Antibody Fv variants against ribosomal protein bL17

The target was bL17, a protein of the bacterial large ribosomal subunit. The site was a mostly helical surface with adjoining strands and a short loop, mixing hydrophobic patches with polar and charged side chains.

Target sequence: MRHQKKKVTLDRKKAPREALLKNLTASVILYEKVKTTRAKAKAVQPLVEKMITLGKKGTLTARRELLSFLPTENPVKKIMEDLGKRYAGRTGGYTRIIKLGTRQGDAAEMVTIELV

Starting Fv, heavy chain (HC) and light chain (LC): VH: EVQLVQSGAEVKKPGESLKISCKGSGYSFTLYIIGWVRQMPGKGLEWMGIINAFAYVDRYSPSFQGQVTISADKSITTAYLQWSSLKASDTAMYYCARSDLDDILDYWGQGTLVTVSS VL: DIVMTQTPLSSPVTLGQPASISCRSSQSLVRYFGTRYLSWLQQRPGQPPRLLIYDASKRASGVPDRFSGSGAGTDFTLKISRVEAEDVGVYYCMQNLQVPLTFGGGTKVEIK

The two are predicted to dock like this:
């Protein structure tokens, strides 16, 4: 399909799930330990690790990419100013997922996802 | 339109329990944080703590840790502030406020007046 | 905790004249990419607080341009270029750099 010049971007919305995953990713970065469902934790784990890898690069391009993904500035600042340096000597595995048991009601498996 | 609607004024006696509410509408409740702020009669503002319902994180000011419980029910887009045993010194106006992850308090509820007297 | 000190405690002002409110923090609020973690709130009589300014100088939606914020480091200022009757109330600065979030003691603006 040919790309149109008119206001096609007004017809593109973030999915509610995409926005939720971005906010949860930011929360793991900011709080370093969050509780969530196993499904959400597994979805955000690679995103958190990618964000930290970008922070290790420390370039303006990496900063711009972080700002384009993360919903607010605080997580970008933490990645660029702290986590990139903190994990400079590590080539991955910046997070871990710990089981907490099942949630009452819908029986969802609850976990903690945290920075190592 | 973003709105935070709080439960009505309360008149209580010392030792009684209380749970007040803050219902959010006009925005995606799970993408924001709800904070609670106390204003004692004729006084300034005091941050009490927050609930981040999508990360299951609560945080309290040291002054309020152990004194109140902050919680949320995502299914009805409502945050709560709760006392197990009220004191006369809890007499105040209580506001909820919405914040993002940068802790900017951009929308405020109308307030809930809590009066605790014998 | 970051201590926020506001001056003056009371600012009586003639209608149409400027007002200036100062806020000082016990540590720098300018730590991350030049962002200044300082907000200004307005509380009109009998009303909840309302966000006026965030990031030290950015006006919130619907805030008239007669309100301006400035400052850096530990010293911040809210200015009202021409005070109107609706501007009567108490103004609070607030730091959003770290928890616990902390407020200044407030400055009462009133018409003399």

All structures and outcomes here were computed rather than measured, and real binding may differ. Binder residues carry HC or LC, and all others belong to the target. Numbering runs sequentially along each chain and follows no antibody scheme.

In the starting model, HC Leu31 and HC Phe54 lay against the target helix bearing Leu20 and Asn23, while the rest of CDR-H2 reached Tyr31 and the nearby strands. CDR-H3 met Leu30 and the stretch from Thr72 to Asn74, and CDR-L1 covered the surface around Lys77. This Fv was the initial working design, the reference that a variant had to beat to be carried forward.

The model suggested that HC Val57Trp left affinity far lower than before. The valine, in CDR-H2, had rested against target Tyr31. With tryptophan the complex could not be placed reliably, so no new contacts could be read. The indole was probably too large for the space beside Tyr31. The change was dropped.

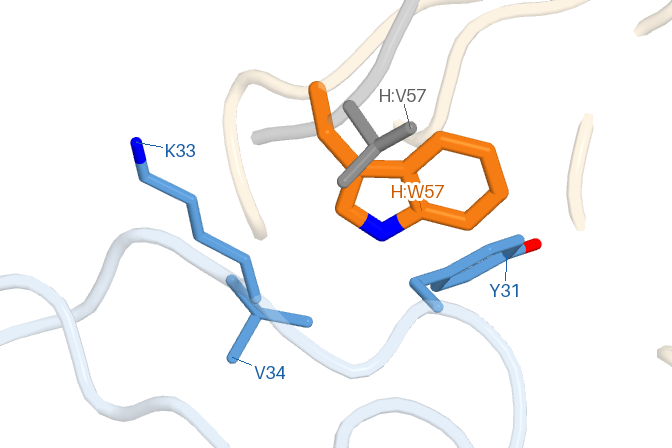
HC Val57Trp laid onto the earlier pose near target Tyr31, Lys33 and Val34, with the old side chain gray, the new one orange and target residues blue. Each close-up shows one of several predicted models, with close polar atoms joined by dashes; only those that persist from model to model count as bonds in the text.

For HC Leu101Ile, predicted binding deteriorated sharply. This CDR-H3 leucine had packed against target Leu30 and Thr72 while its backbone hydrogen-bonded to Asn74. The isoleucine design gave no dependable pose. Since the two residues are isomers, shape was the likely cause: branching next to the backbone may have disturbed the loop's fit. Leucine stayed.

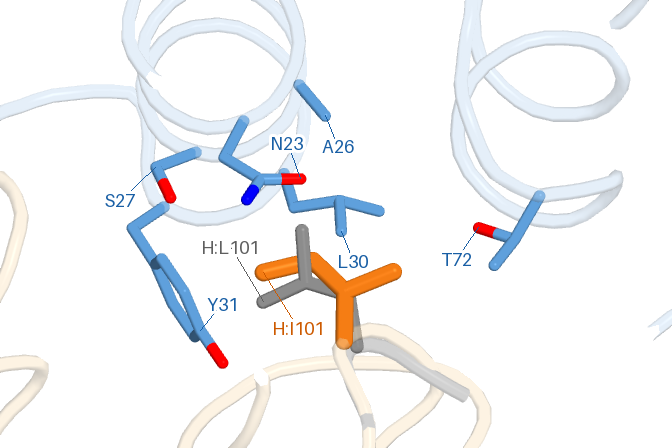
HC Leu101Ile with target Asn23, Ala26, Ser27, Leu30, Tyr31 and Thr72.

What HC Arg59Met did, basically, was cut predicted binding by a large margin. The CDR-H2 arginine had lain against target Tyr31, and with methionine the binding mode became uncertain. Methionine keeps a long side chain but gives up the charge and hydrogen-bond donors, though the contacts did not show whether that was the cause. The working design was unchanged.

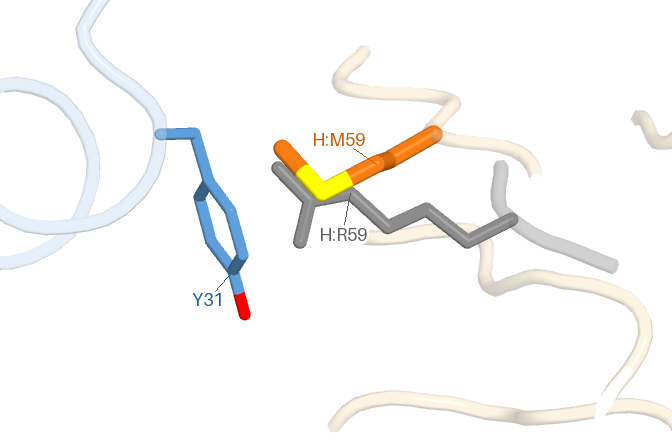
HC Arg59Met beside target Tyr31.

Under HC Thr30Leu, interaction with the target was predicted to be strongly favoured. In CDR-H1, threonine had only grazed target Leu20, and leucine likewise only brushed Leu20 and Asn23. The differences lay elsewhere: HC Ser28 and HC Leu31 gained packing against Ala15, while HC Arg59 lost its packing against Tyr31. The benefit may therefore have been indirect, through a better-seated loop. This became the working design.

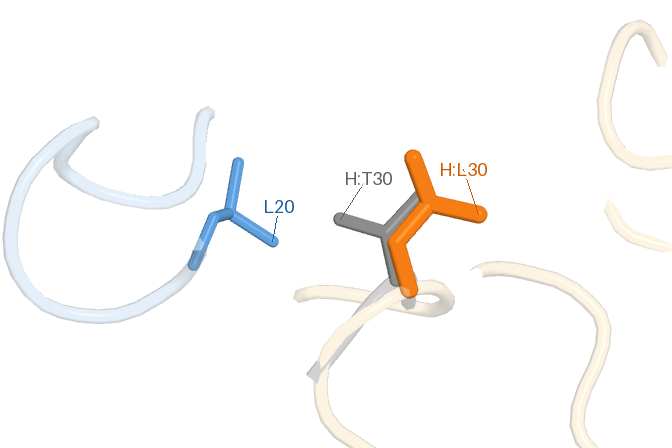
HC Thr30Leu beside target Leu20.

With HC Tyr56Gln in place, the modelled binder appeared to underperform the working design. The CDR-H2 tyrosine had covered target Lys35 and Met110 and hydrogen-bonded to Arg103. Glutamine kept only the Lys35 contact, and packing was also lost between HC Leu31 and Ala15 and between LC Phe33 and Leu67. A flexible amide apparently could not replace a broad ring tipped with a hydroxyl. Tyrosine was retained.

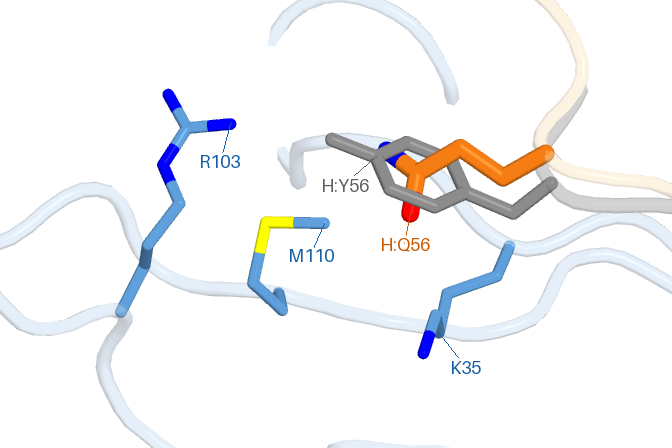
HC Tyr56Gln with target Lys35, Arg103 and Met110.

For LC Tyr32Leu + LC Val99Tyr, computed affinity improved. LC Tyr32, in CDR-L1, had packed against target Lys77, Met80 and Glu81, whereas leucine only skimmed Glu81. LC position 99, in CDR-L3, made no lasting target contact with either side chain. Nearby, LC Arg31 gained packing against Lys77, LC Thr35 gained packing against Glu73, and the LC Leu97 backbone formed a hydrogen bond to Lys77. The light-chain loops may have settled more favourably, but neither change could be credited alone. Both were carried forward.

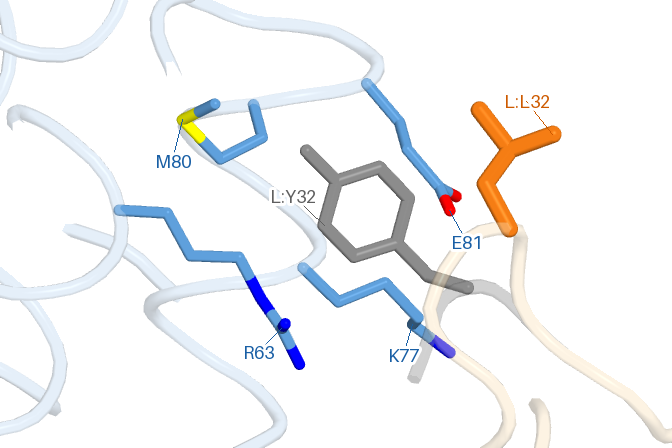
LC Tyr32Leu with target Arg63, Lys77, Met80 and Glu81.

The model suggested that HC Leu30Trp lowered affinity. Tryptophan packed against target Leu20, which leucine had hardly reached, but HC Ser28 lost a hydrogen bond to the Lys13 backbone, and both HC Ser28 and HC Leu31 came off Ala15. The larger ring seemed to gain its own contact at the expense of its neighbours. Leucine stayed.

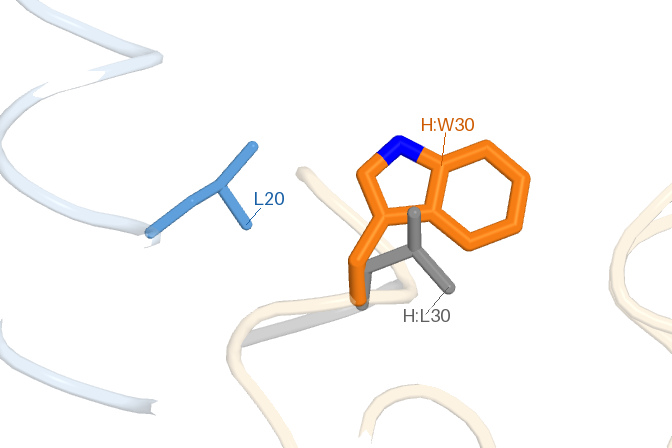
HC Leu30Trp beside target Leu20.

For HC Phe54Leu + LC Arg31Ser, binding was expected to deteriorate greatly. In CDR-H2, phenylalanine had contacted target Leu20, Leu24 and Lys40, and leucine contacted Leu20 and Asn23. In CDR-L1, arginine had formed a salt bridge with Glu81 and lain along Lys77 despite their like charges, while serine scarcely reached either. The pose shifted, and the LC Leu97 backbone bond to Lys77 disappeared. This design alone could not apportion the loss, and the pair was dropped.

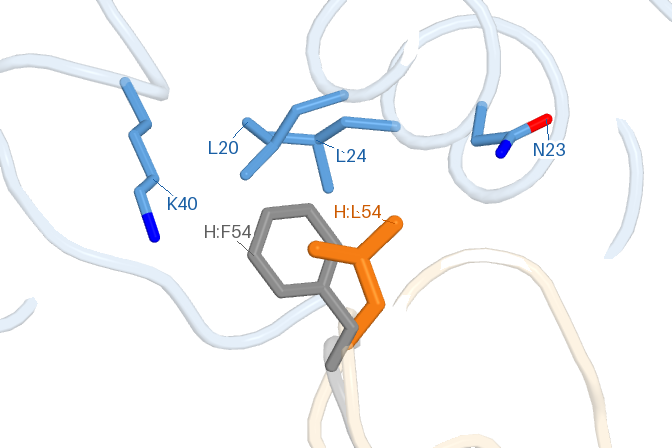
HC Phe54Leu with target Leu20, Asn23, Leu24 and Lys40.

What HC Val57Leu did was reduce predicted binding severely. In the working design, valine touched both target Tyr31 and Val34, and leucine kept only Tyr31. HC Asn52 lost its hydrogen bond and packing with Tyr31, and LC Leu97 lost its bond to Lys77. Together with the tryptophan result, this pointed to a tight space suited to a small, beta-branched residue. Valine was kept.

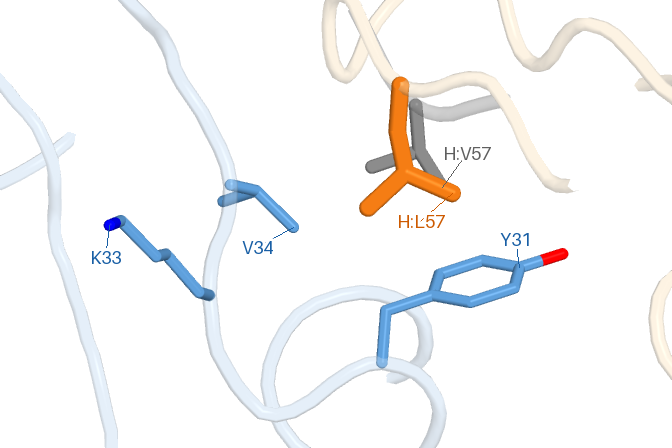
HC Val57Leu with target Tyr31, Lys33 and Val34.

Under HC Phe54Leu alone, the modelled interaction was favoured. Leucine held on to target Leu20 and Leu24 and exchanged Lys40 for Asn23. HC Leu31 gained a backbone hydrogen bond to Asn23, and LC Phe33 gained packing against Lys77. In return, HC Ser28 and HC Arg59 lost hydrogen bonds to the target backbone, and LC Thr35 lost its packing against Glu73. The smaller aliphatic side chain seemed to suit this helix face, which implied that the earlier paired loss came from LC Arg31Ser, alone or in combination. HC Phe54Leu joined the working design.

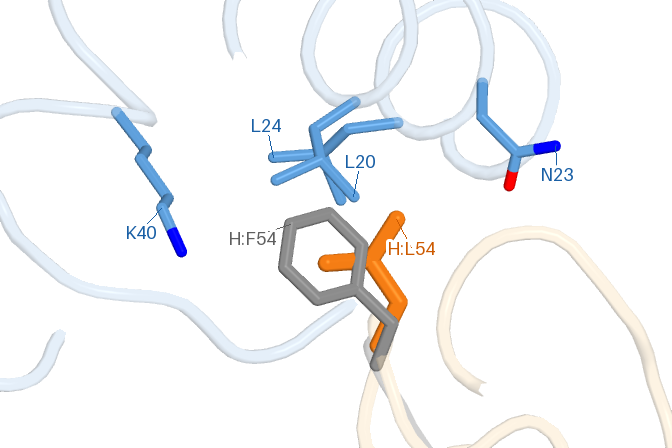
HC Phe54Leu with target Leu20, Asn23, Leu24 and Lys40.

With LC Thr35His in place, the binder appeared roughly to match the working design in predicted affinity. Both residues hydrogen-bonded to target Glu73 from CDR-L1. Histidine also packed against it, and LC Tyr37 gained a hydrogen bond to Asn74, but these additions brought no clear benefit. Either polar side chain seemed adequate, and threonine stayed.

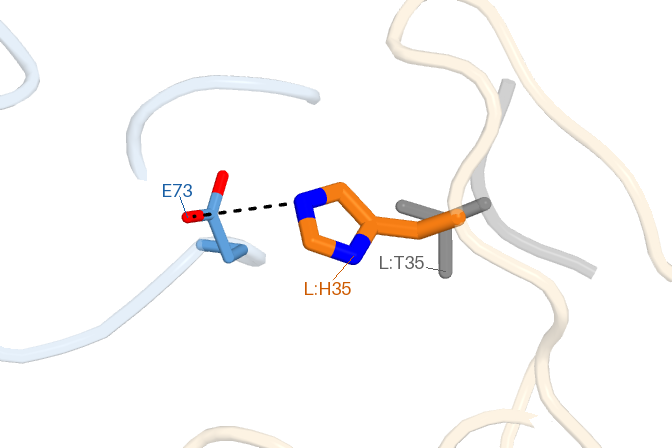
LC Thr35His beside target Glu73.

For HC Asp103Tyr + LC Phe33Ile, computed affinity held about steady. HC position 103, in CDR-H3, only grazed target Asn74 before and after. LC Phe33 had covered Arg63, Val76, Lys77 and Met80, while isoleucine covered Glu73, Val76 and Lys77. LC Tyr37 gained a hydrogen bond to Glu73, and HC Asp102 lost one to Thr72. Both changes may have been neutral, or their effects may have cancelled. Neither was kept.

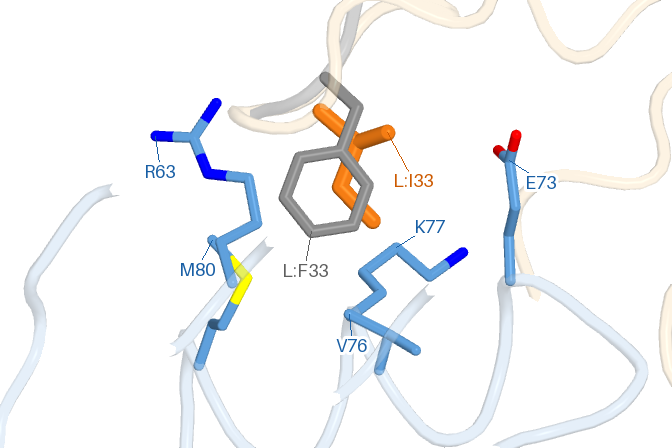
LC Phe33Ile with target Arg63, Glu73, Val76, Lys77 and Met80.

The model suggested that LC Tyr37Leu left affinity about where it was. The CDR-L1 tyrosine had leaned on target Lys77, which leucine barely reached. LC Leu32 picked up packing against Lys77 and Met80, and LC Thr35 hydrogen-bonded to Lys77, while HC Asp102 lost its packing against Glu73. Neighbours in the loop apparently made up for the missing ring. The working design kept tyrosine.

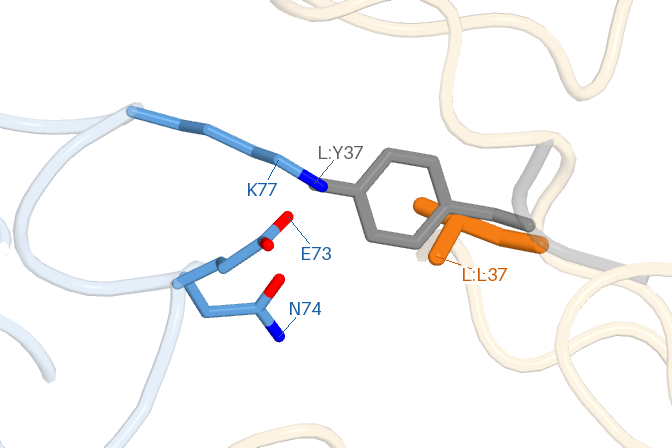
LC Tyr37Leu with target Glu73, Asn74 and Lys77.

For HC Leu31Val + HC Arg59Trp, predicted binding deteriorated steeply. HC Leu31 had packed against target Ala19, Leu20 and Asn23, with a backbone hydrogen bond to Asn23. The shorter valine only skimmed these residues and lacked the bond. HC Arg59 had been in marginal contact with Tyr31, and tryptophan found no stable partner on the target. LC Tyr37 gained a hydrogen bond to Asn74. The loosened CDR-H1 contact was a plausible cause, but harm from the tryptophan could not be excluded. Both changes were dropped.

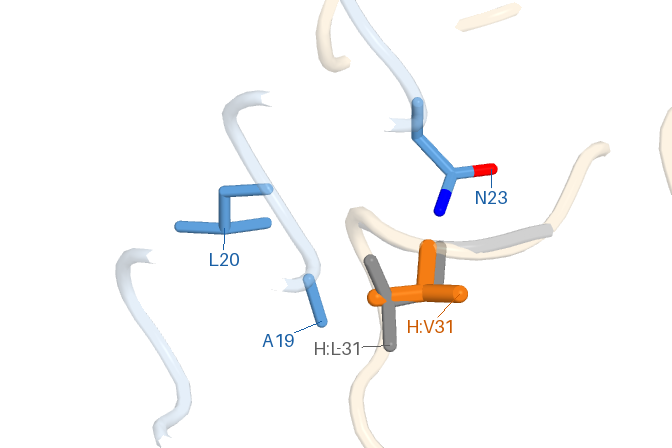
HC Leu31Val with target Ala19, Leu20 and Asn23.

The best design overall carried HC Thr30Leu + HC Phe54Leu + LC Tyr32Leu + LC Val99Tyr. It was predicted to bind far better than the starting Fv, and its interface was modelled with confidence.

Final sequences: VH: EVQLVQSGAEVKKPGESLKISCKGSGYSFLLYIIGWVRQMPGKGLEWMGIINALAYVDRYSPSFQGQVTISADKSITTAYLQWSSLKASDTAMYYCARSDLDDILDYWGQGTLVTVSS VL: DIVMTQTPLSSPVTLGQPASISCRSSQSLVRLFGTRYLSWLQQRPGQPPRLLIYDASKRASGVPDRFSGSGAGTDFTLKISRVEAEDVGVYYCMQNLQYPLTFGGGTKVEIK

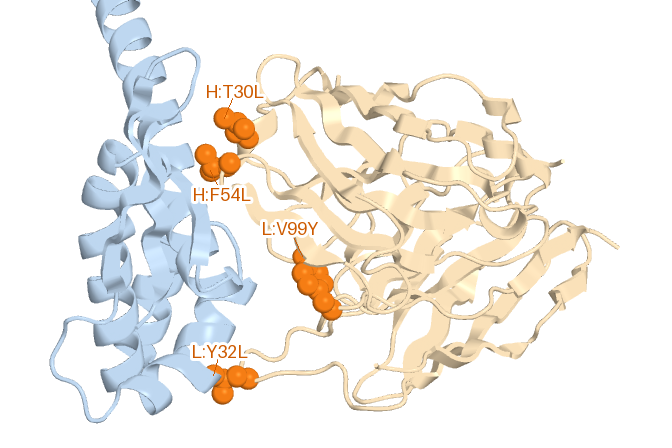
The whole final complex, with the target pale blue, the binder pale orange and the side chains that differ from the start as orange spheres.

Against the target helix from Ala19 to Leu24, the predictions favoured medium-sized aliphatic side chains: leucines at HC 31 and HC 54 for direct packing, and another at HC 30 on the edge. Around target Tyr31 and the strands, they favoured a compact valine at HC 57 and a tyrosine at HC 56 that reached Lys35, Arg103 and Met110, supported by hydrogen bonds from HC Asn52 and the HC Ala55 backbone. HC Leu101 and HC Asp102 held the stretch from Thr72 to Asn74. Around target Glu73, Lys77 and Glu81, the preferred light chain had arginine at LC 31, a hydrophobic residue at LC 33 and a hydrogen-bonding one at LC 35, with LC Leu32 and LC Tyr99 supported only as a pair. LC 35 and LC 37 each tolerated a substitution.

The predictions argued against larger residues at HC 57, tryptophan at HC 30, isoleucine at HC 101 and glutamine at HC 56. They also favoured leaving HC Arg59, HC Leu31 and LC Arg31 in place, although the last two were changed only in pairs. Overall, they rewarded side chains that let the surrounding loop sit well on the target more than those that simply added a contact of their own.